Reshaping a minibinder against ribosomal protein bL25

The site on the large ribosomal subunit protein bL25 from Pseudomonadota posed a problem of mixed chemistry. Its strands presented nonpolar and aromatic side chains interspersed with polar and acidic ones, while a neighboring loop and helix were rich in arginine. A binder had to cover the greasy patches without leaving buried charges or hydrogen-bonding groups unpaired.

Target sequence: MSYELIAAKRVDLGTGASRRLRRAGKLPAVVYGAGKDAVSLELDHNTLYHAVKHADFHTSVLELVIDGQKEQVKVAAFQMHPYKQQVLHIDFARV

Starting sequence of the 88-residue minibinder: GEFYEYMIKAAKKFKSFKEVKKEFKKIAKEFNFKLILGEDYNLLFESENGEVLSVYFEDEYVFITFTNIKSGERYEFVVPVSYDEYDD

The predicted pose of the binder on its target:
Amino acid sequence: MSYELIAAKRVDLGTGASRRLRRAGKLPAVVYGAGKDAVSLELDHNTLYHAVKHADFHTSVLELVIDGQKEQVKVAAFQMHPYKQQVLHIDFARV
Amino acid sequence: GEFYEYMIKAAKKFKSFKEVKKEFKKIAKEFNFKLILGEDYNLLFESENGEVLSVYFEDEYVFITFTNIKSGERYEFVVPVSYDEYDD
């Protein structure tokens, strides 16, 4: 199965920024690896929340579209809230 | 001795986000992790062996994730905290 994820580079990185993102229906993320600089990102929360439930999402090469530019990535890590139904943060590793 | 045990201890020891962040950077360096992202409430460290340490501060929790990019091995720790300092 092929997954395409739309992301944008984060511009609001101040204190409380993650809470503001979540109120807007977004979640913070990061992409790293393959010798390139790490980039802080934001993605749509509900899209990610439903995707992470699929086993093949965690093992597939994903297409991450960052401000219109495509990269091939895999899920490196993610954090779920301990008692809320939300993804708190997701890490992508470049392939 | 695991490095994440030191991080969990540090998260509980200090009452200031700034002090905890500083201590996390110190611990990571001692365990050969290089800081690659140190913005506000997200710290990201990488070792020469493809190991990634991702630290995230949210609400009254510190989330610590260790991932080996090559093997897919992953550990996650959720540490409840209470800091007097609020986000700017």

Every structure and every effect on binding described here was computed, and none was measured. The starting binder laid its own strands across the site, with loops reaching toward the edges. Each variant was built from the best design so far and compared with it. Mutated positions always refer to the binder.

1. The first variant combined D to W at position 40, Y to V at 56, F to L at 63 and T to M at 67. Its predicted grip was no tighter or looser than before. W40 rested on the target's T15 instead of G14, and V56 still touched the target's H89. L63 kept the target's Q79 and L88 but lost P82, while M67 stayed against the target's A76 without threonine's hydrogen bond to its backbone. The extra hydrophobic bulk at 40 and 67 brought no net gain in this combination, and the starting design was kept.

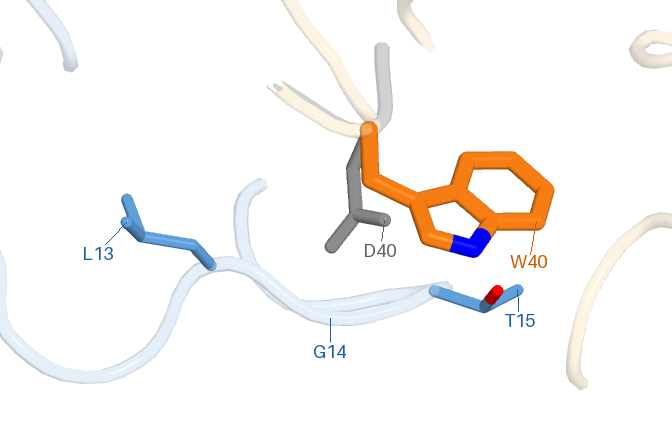
D to W at position 40 near the target's L13, G14 and T15, with the old side chain gray, the new one orange and target residues blue. Here and below, any dashes link polar atoms that lie close in one sampled model; some don't hold up in repeat predictions, and the text doesn't count them.

2. The next mutation was E to D at position 39, in a loop. It was predicted to enhance affinity. Like the glutamate, D39 touched the target's L13 and hydrogen-bonded to its S40, but it also formed a salt bridge with the target's R10, as did the binder's neighboring D40. Shortening the side chain by one methylene probably placed the acidic loop better against that arginine. This variant became the best design so far.

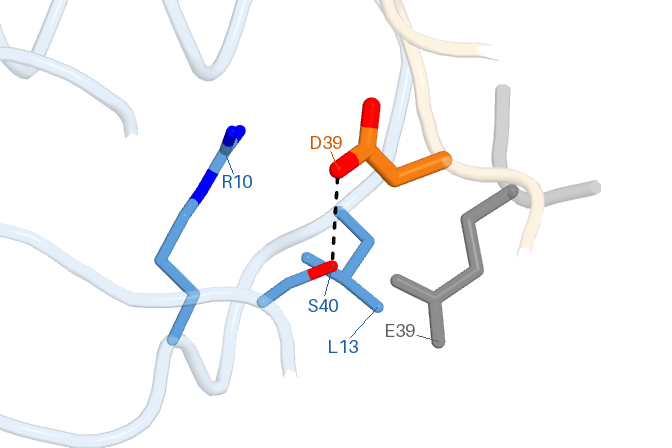
E to D at position 39, with the target's R10, L13 and S40.

3. Once E to D at position 58, D to E at 59, Y to F at 61 and Y to H at 86 were made, the binder was expected to hold the target about as tightly as before. Positions 58, 59 and 61 kept their respective target partners, L88, R19 and P82, and H86 gave up only a glancing contact with the target's T15. These mostly conservative exchanges left the interface much as it was, and they were not kept.

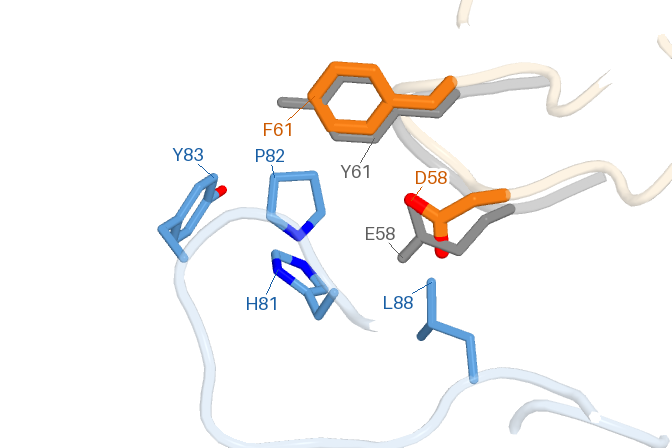
Y to F at position 61 and E to D at 58, with the target's H81, P82, Y83 and L88.

4. With D to F at position 87, the modelled grip was unchanged. The aspartate, in the binder's terminal loop, had no lasting contact, and the phenylalanine only grazed the target's R19. An aromatic ring usually needs a surface to lie against, and this one found little. The mutation was set aside.

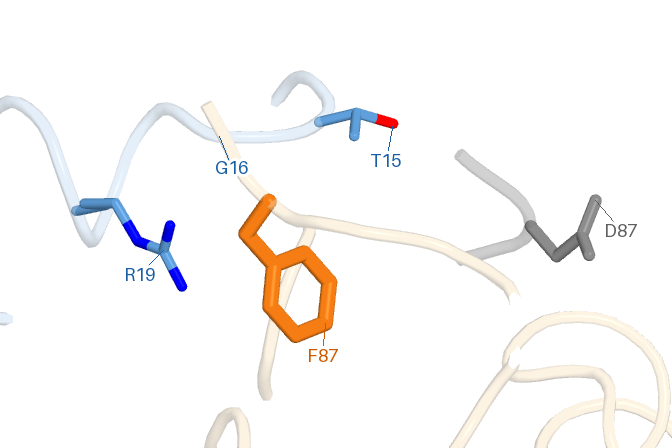
D to F at position 87 near the target's T15, G16 and R19, with the old binder overlaid on the new pose.

5. This variant carried D to W at position 40, N to R at 42 and Y to R at 56. The set was predicted to reduce affinity. W40 lay on the target's G14 and T15, giving up the aspartate's salt bridge to R10 and its hydrogen bonds to the target's A17 and S18. R42 hydrogen-bonded to the target's S40 and H89, and R56 to its Q79, but the tyrosine's contacts with the target's R22, P28 and L88 disappeared. Adding positive charge near an arginine-rich surface and removing a well-seated ring were both plausible costs. The variant was discarded.

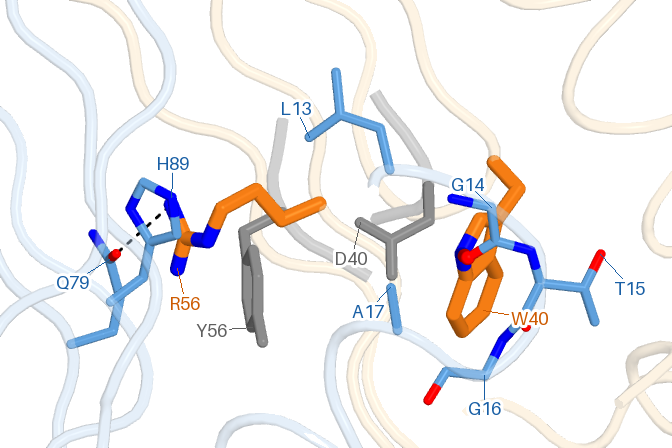
D to W at position 40 and Y to R at 56, with the target's L13 through A17, Q79 and H89.

6. After E to S at position 60, the binder was expected to grip about as firmly as the best design so far. The loop glutamate had hydrogen-bonded to the target's Y83, whereas the shorter serine made no stable contact. That bond apparently contributed little, as is common where water can take a partner's place. E60 was retained.

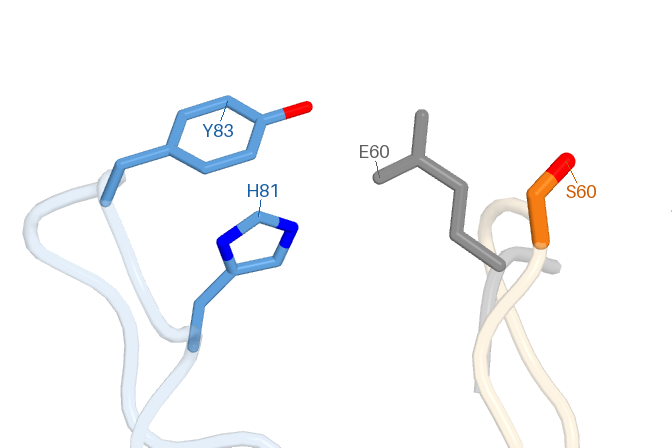
E to S at position 60, with the target's H81 and Y83.

7. The next variant brought together N to G at position 32, D to S at 40, L to V at 44 and Y to F at 61. Its predicted grip was tighter than before. Position 32 stayed off the interface, V44 kept leucine's contact with the target's Y32, and F61 touched the target's Y83 as well as P82. S40 exchanged the aspartate's polar network for a hydrogen bond to the backbone of the target's T15. The contacts did not readily explain the gain, and no single mutation could be credited. All four were carried forward.

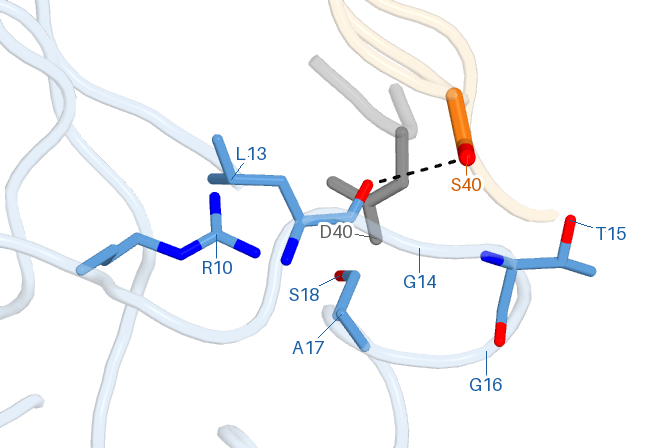
D to S at position 40, with the target's R10 and L13 through S18.

8. Y to L at position 41, D to E at 59 and T to I at 67 were tried together. They were predicted to enhance affinity by a large margin. Where the tyrosine had rested on the target's S18, L41 nestled among R10, A17, S18 and P28. E59 paired with the target's R19 in place of H81 and K84. I67 gave up a hydrogen bond to the target's backbone but covered its A77 as well as A76. Better nonpolar fit at 41 and 67 was a reasonable explanation, especially since E59 had appeared in the neutral variant 3, though neither was tested alone. This became the best design so far.

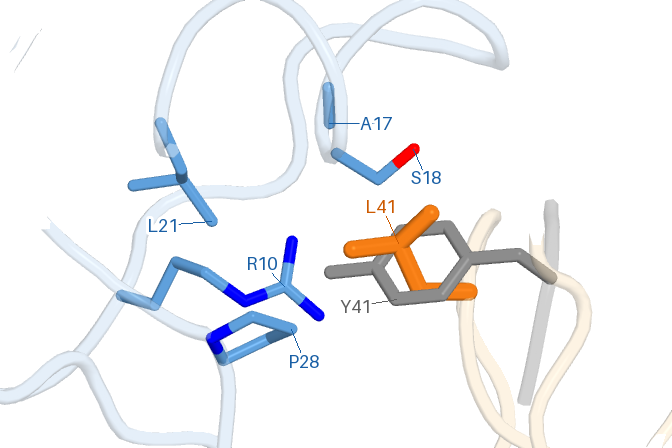
Y to L at position 41, with the target's R10, A17, S18, L21 and P28.

9. With A to I at position 10, Y to F at 86 and D to F at 87 in place, the binder was expected to hold on about as well as before. Neither the helical position 10 nor position 87 had steady contact with the target, before or after. F86 settled on the target's T15, but the binder's E85 lost its salt bridge to the target's R19. The added hydrophobic surface went largely unused, and the mutations were dropped.

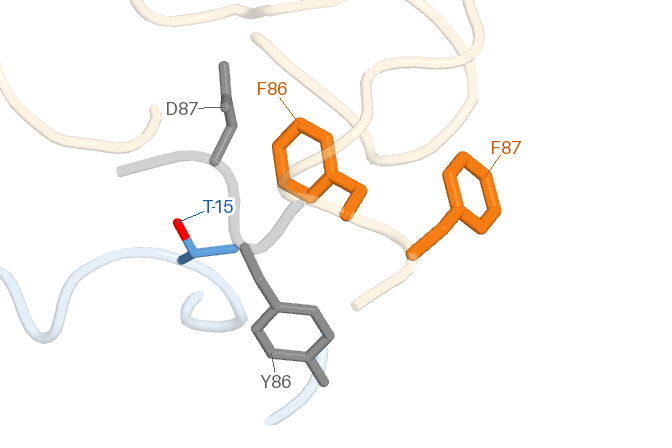
Y to F at position 86 and D to F at 87 near the target's T15, with the old binder overlaid on the new pose.

10. This variant had V to Y at position 52, E to V at 59 and F to E at 63. Its computed grip was looser than before. Y52 met the target's Y32 just as valine had, while V59 lost the salt bridge to the target's R19. E63 hydrogen-bonded to the target's H89 but left L88, and the binder's N42 lost its hold on H89. Removing an ion pair and placing a carboxylate on a partly nonpolar patch could each have been responsible. The variant was not kept.

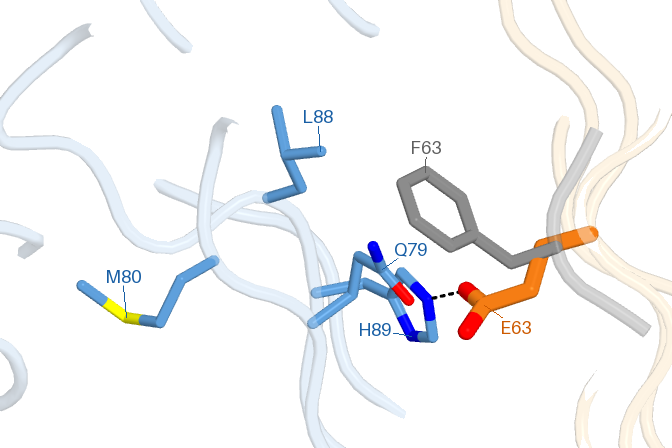
F to E at position 63, with the target's Q79, M80, L88 and H89.

11. D to F at position 87 was tried alone again, now on the design from variant 8. The prediction was affinity-neutral. Neither side chain engaged the target steadily, and the bridge between the binder's E85 and the target's R19 was lost with no clear penalty. Position 87 seemed to lie outside the working interface, and it remained aspartate.

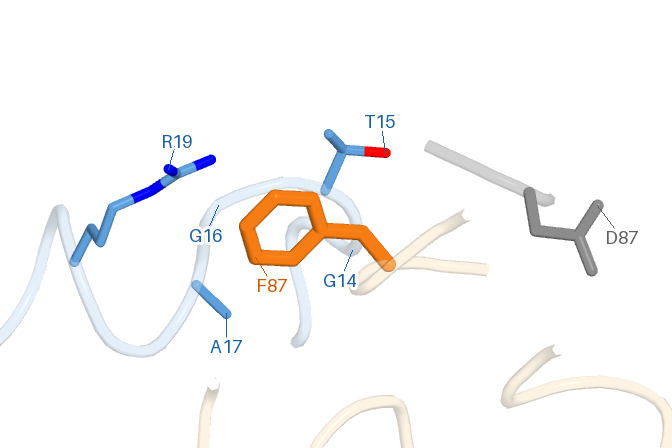
D to F at position 87 near the target's G14 through A17 and R19, with the old binder overlaid on the new pose.

12. Once L to Y at position 37, E to D at 59, I to L at 67 and D to S at 88 were made, the binder was expected to grip more loosely. Y37 kept leucine's contacts with the target's V30, A38 and S40 and added a hydrogen bond to that serine, but the binder's nearby D39 lost its bridge to the target's R10. D59 still paired with the target's R19, though without glutamate's packing, and L67 no longer reached the target's A77. Position 88 stayed clear of the target. The new hydrogen bond apparently did not repay these losses, and the set was discarded.

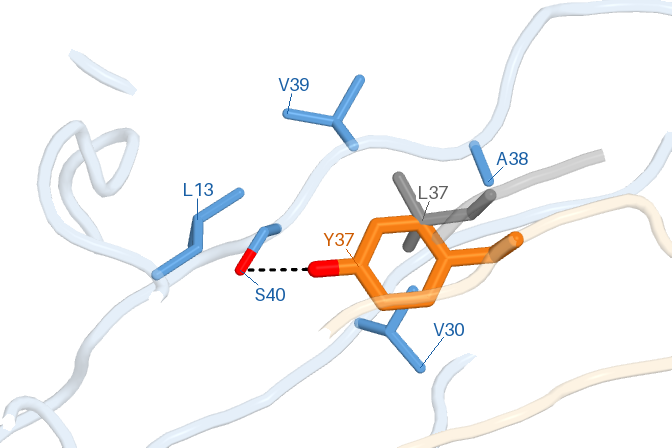
L to Y at position 37, with the target's L13, V30, A38, V39 and S40.

13. With Y to F at position 86 alone, the predicted grip stayed about the same. The tyrosine had only brushed the target's T15 and R19, and the phenylalanine made no persistent contact. The hydroxyl appeared to matter little, and Y86 was left in place.

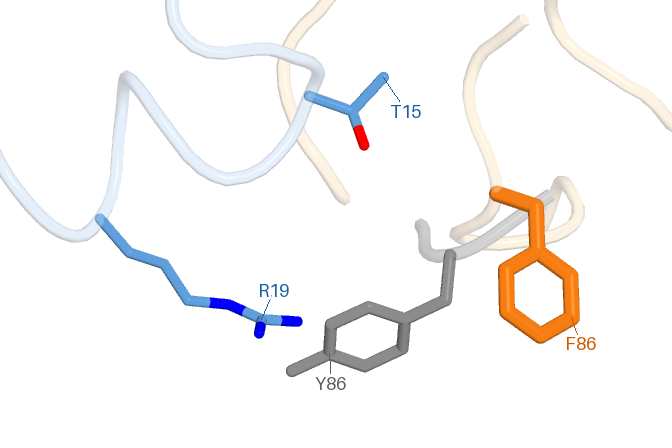
Y to F at position 86, with the target's T15 and R19.

14. The next variant joined V to A at position 44, S to D at 54 and E to D at 85. It was predicted to reduce affinity sharply. A44 fell short of the target's V30 and Y32, which valine had covered. S54 had hydrogen-bonded to the target's D91, whereas D54 pressed one negative charge against another. D85 lost both the bridge to the target's R19 and a backbone hydrogen bond to its T15. Since that bridge had vanished harmlessly in variants 9 and 11, lost packing and charge repulsion in the binder's strands were the likelier causes. None of these mutations was kept.

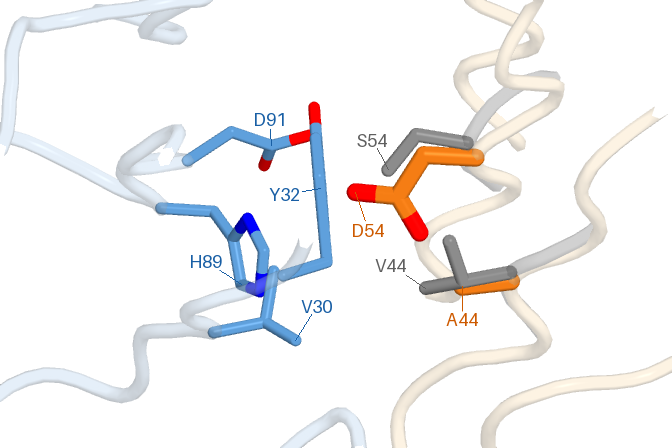
S to D at position 54 and V to A at 44, with the target's V30, Y32, H89 and D91.

15. After N to F at position 42, V to L at 44, Y to F at 56 and T to S at 65, the binder was expected to hold the target less tightly. F42 spread over the target's P28, A29, V30 and H89 but could not replace asparagine's hydrogen bonds to R10 and H89. L44 and F56 kept their predecessors' contacts, and position 65 remained marginal. The binder's L37 also slipped off the target's V30, and its I67 off A76. The ring at 42 may have left polar partners unsatisfied and nudged its neighbors. The variant was set aside.

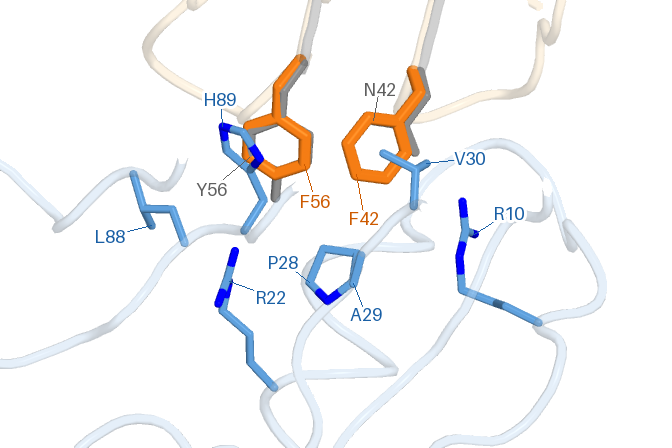
N to F at position 42 and Y to F at 56, with the target's R10, R22, P28, A29, V30, L88 and H89.

16. With V to I at position 44, the modelled grip was neither tighter nor looser. I44 stayed on the target's Y32 but no longer touched V30. The position seemed to tolerate a slightly larger branched side chain without profiting from it, so valine was kept.

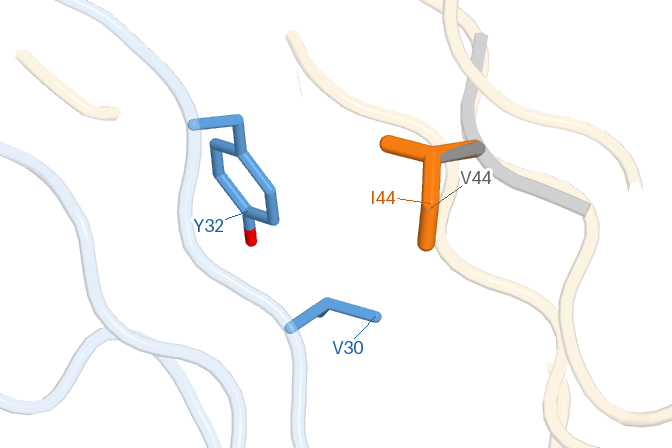
V to I at position 44, with the target's V30 and Y32.

The best design overall was variant 8, which had a confidently modelled interface and was predicted to bind far better than the start. It carried G32, D39, S40, L41, V44, E59, F61 and I67 as its mutations.

Final sequence: GEFYEYMIKAAKKFKSFKEVKKEFKKIAKEFGFKLILGDSLNLVFESENGEVLSVYFEEEFVFITFINIKSGERYEFVVPVSYDEYDD

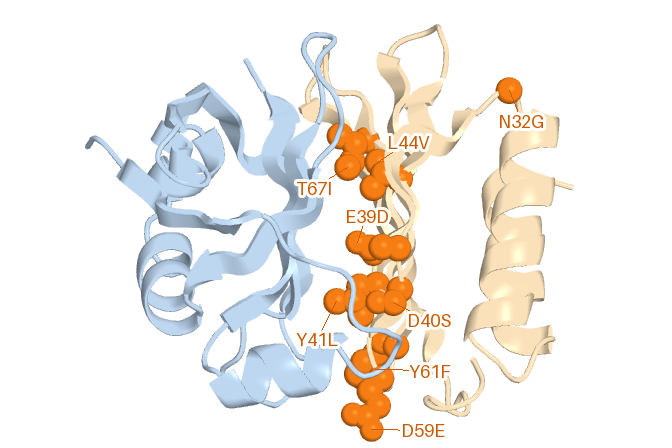
The final complex, with the target pale blue, the binder pale orange and side chains that differ from the start shown as orange spheres.

The predictions favored a binder with closely fitted nonpolar side chains: L41 among the target's R10, A17, S18 and P28, I67 over its A76 and A77, and L37, V44 and V52 along the patch formed by its V30 and Y32. Rings at binder positions 56, 61 and 63 covered the target's P28, P82 and L88. Between these, the favored design kept small, neutral hydrogen bonders, with N42 facing the target's R10 and H89 and S54 facing its D91. In the loops, it had a small serine at 40, a short acid at 39 for the target's R10 and a longer one at 59 for its R19.

The predictions argued against acids at binder positions 54 and 63, arginine or phenylalanine at 42, arginine at 56 and alanine at 44, although each was seen only alongside other mutations. Extra hydrophobicity at 86 and 87 brought no predicted benefit. Of the gains, only aspartate at 39 was isolated, so the others were best regarded as combinations.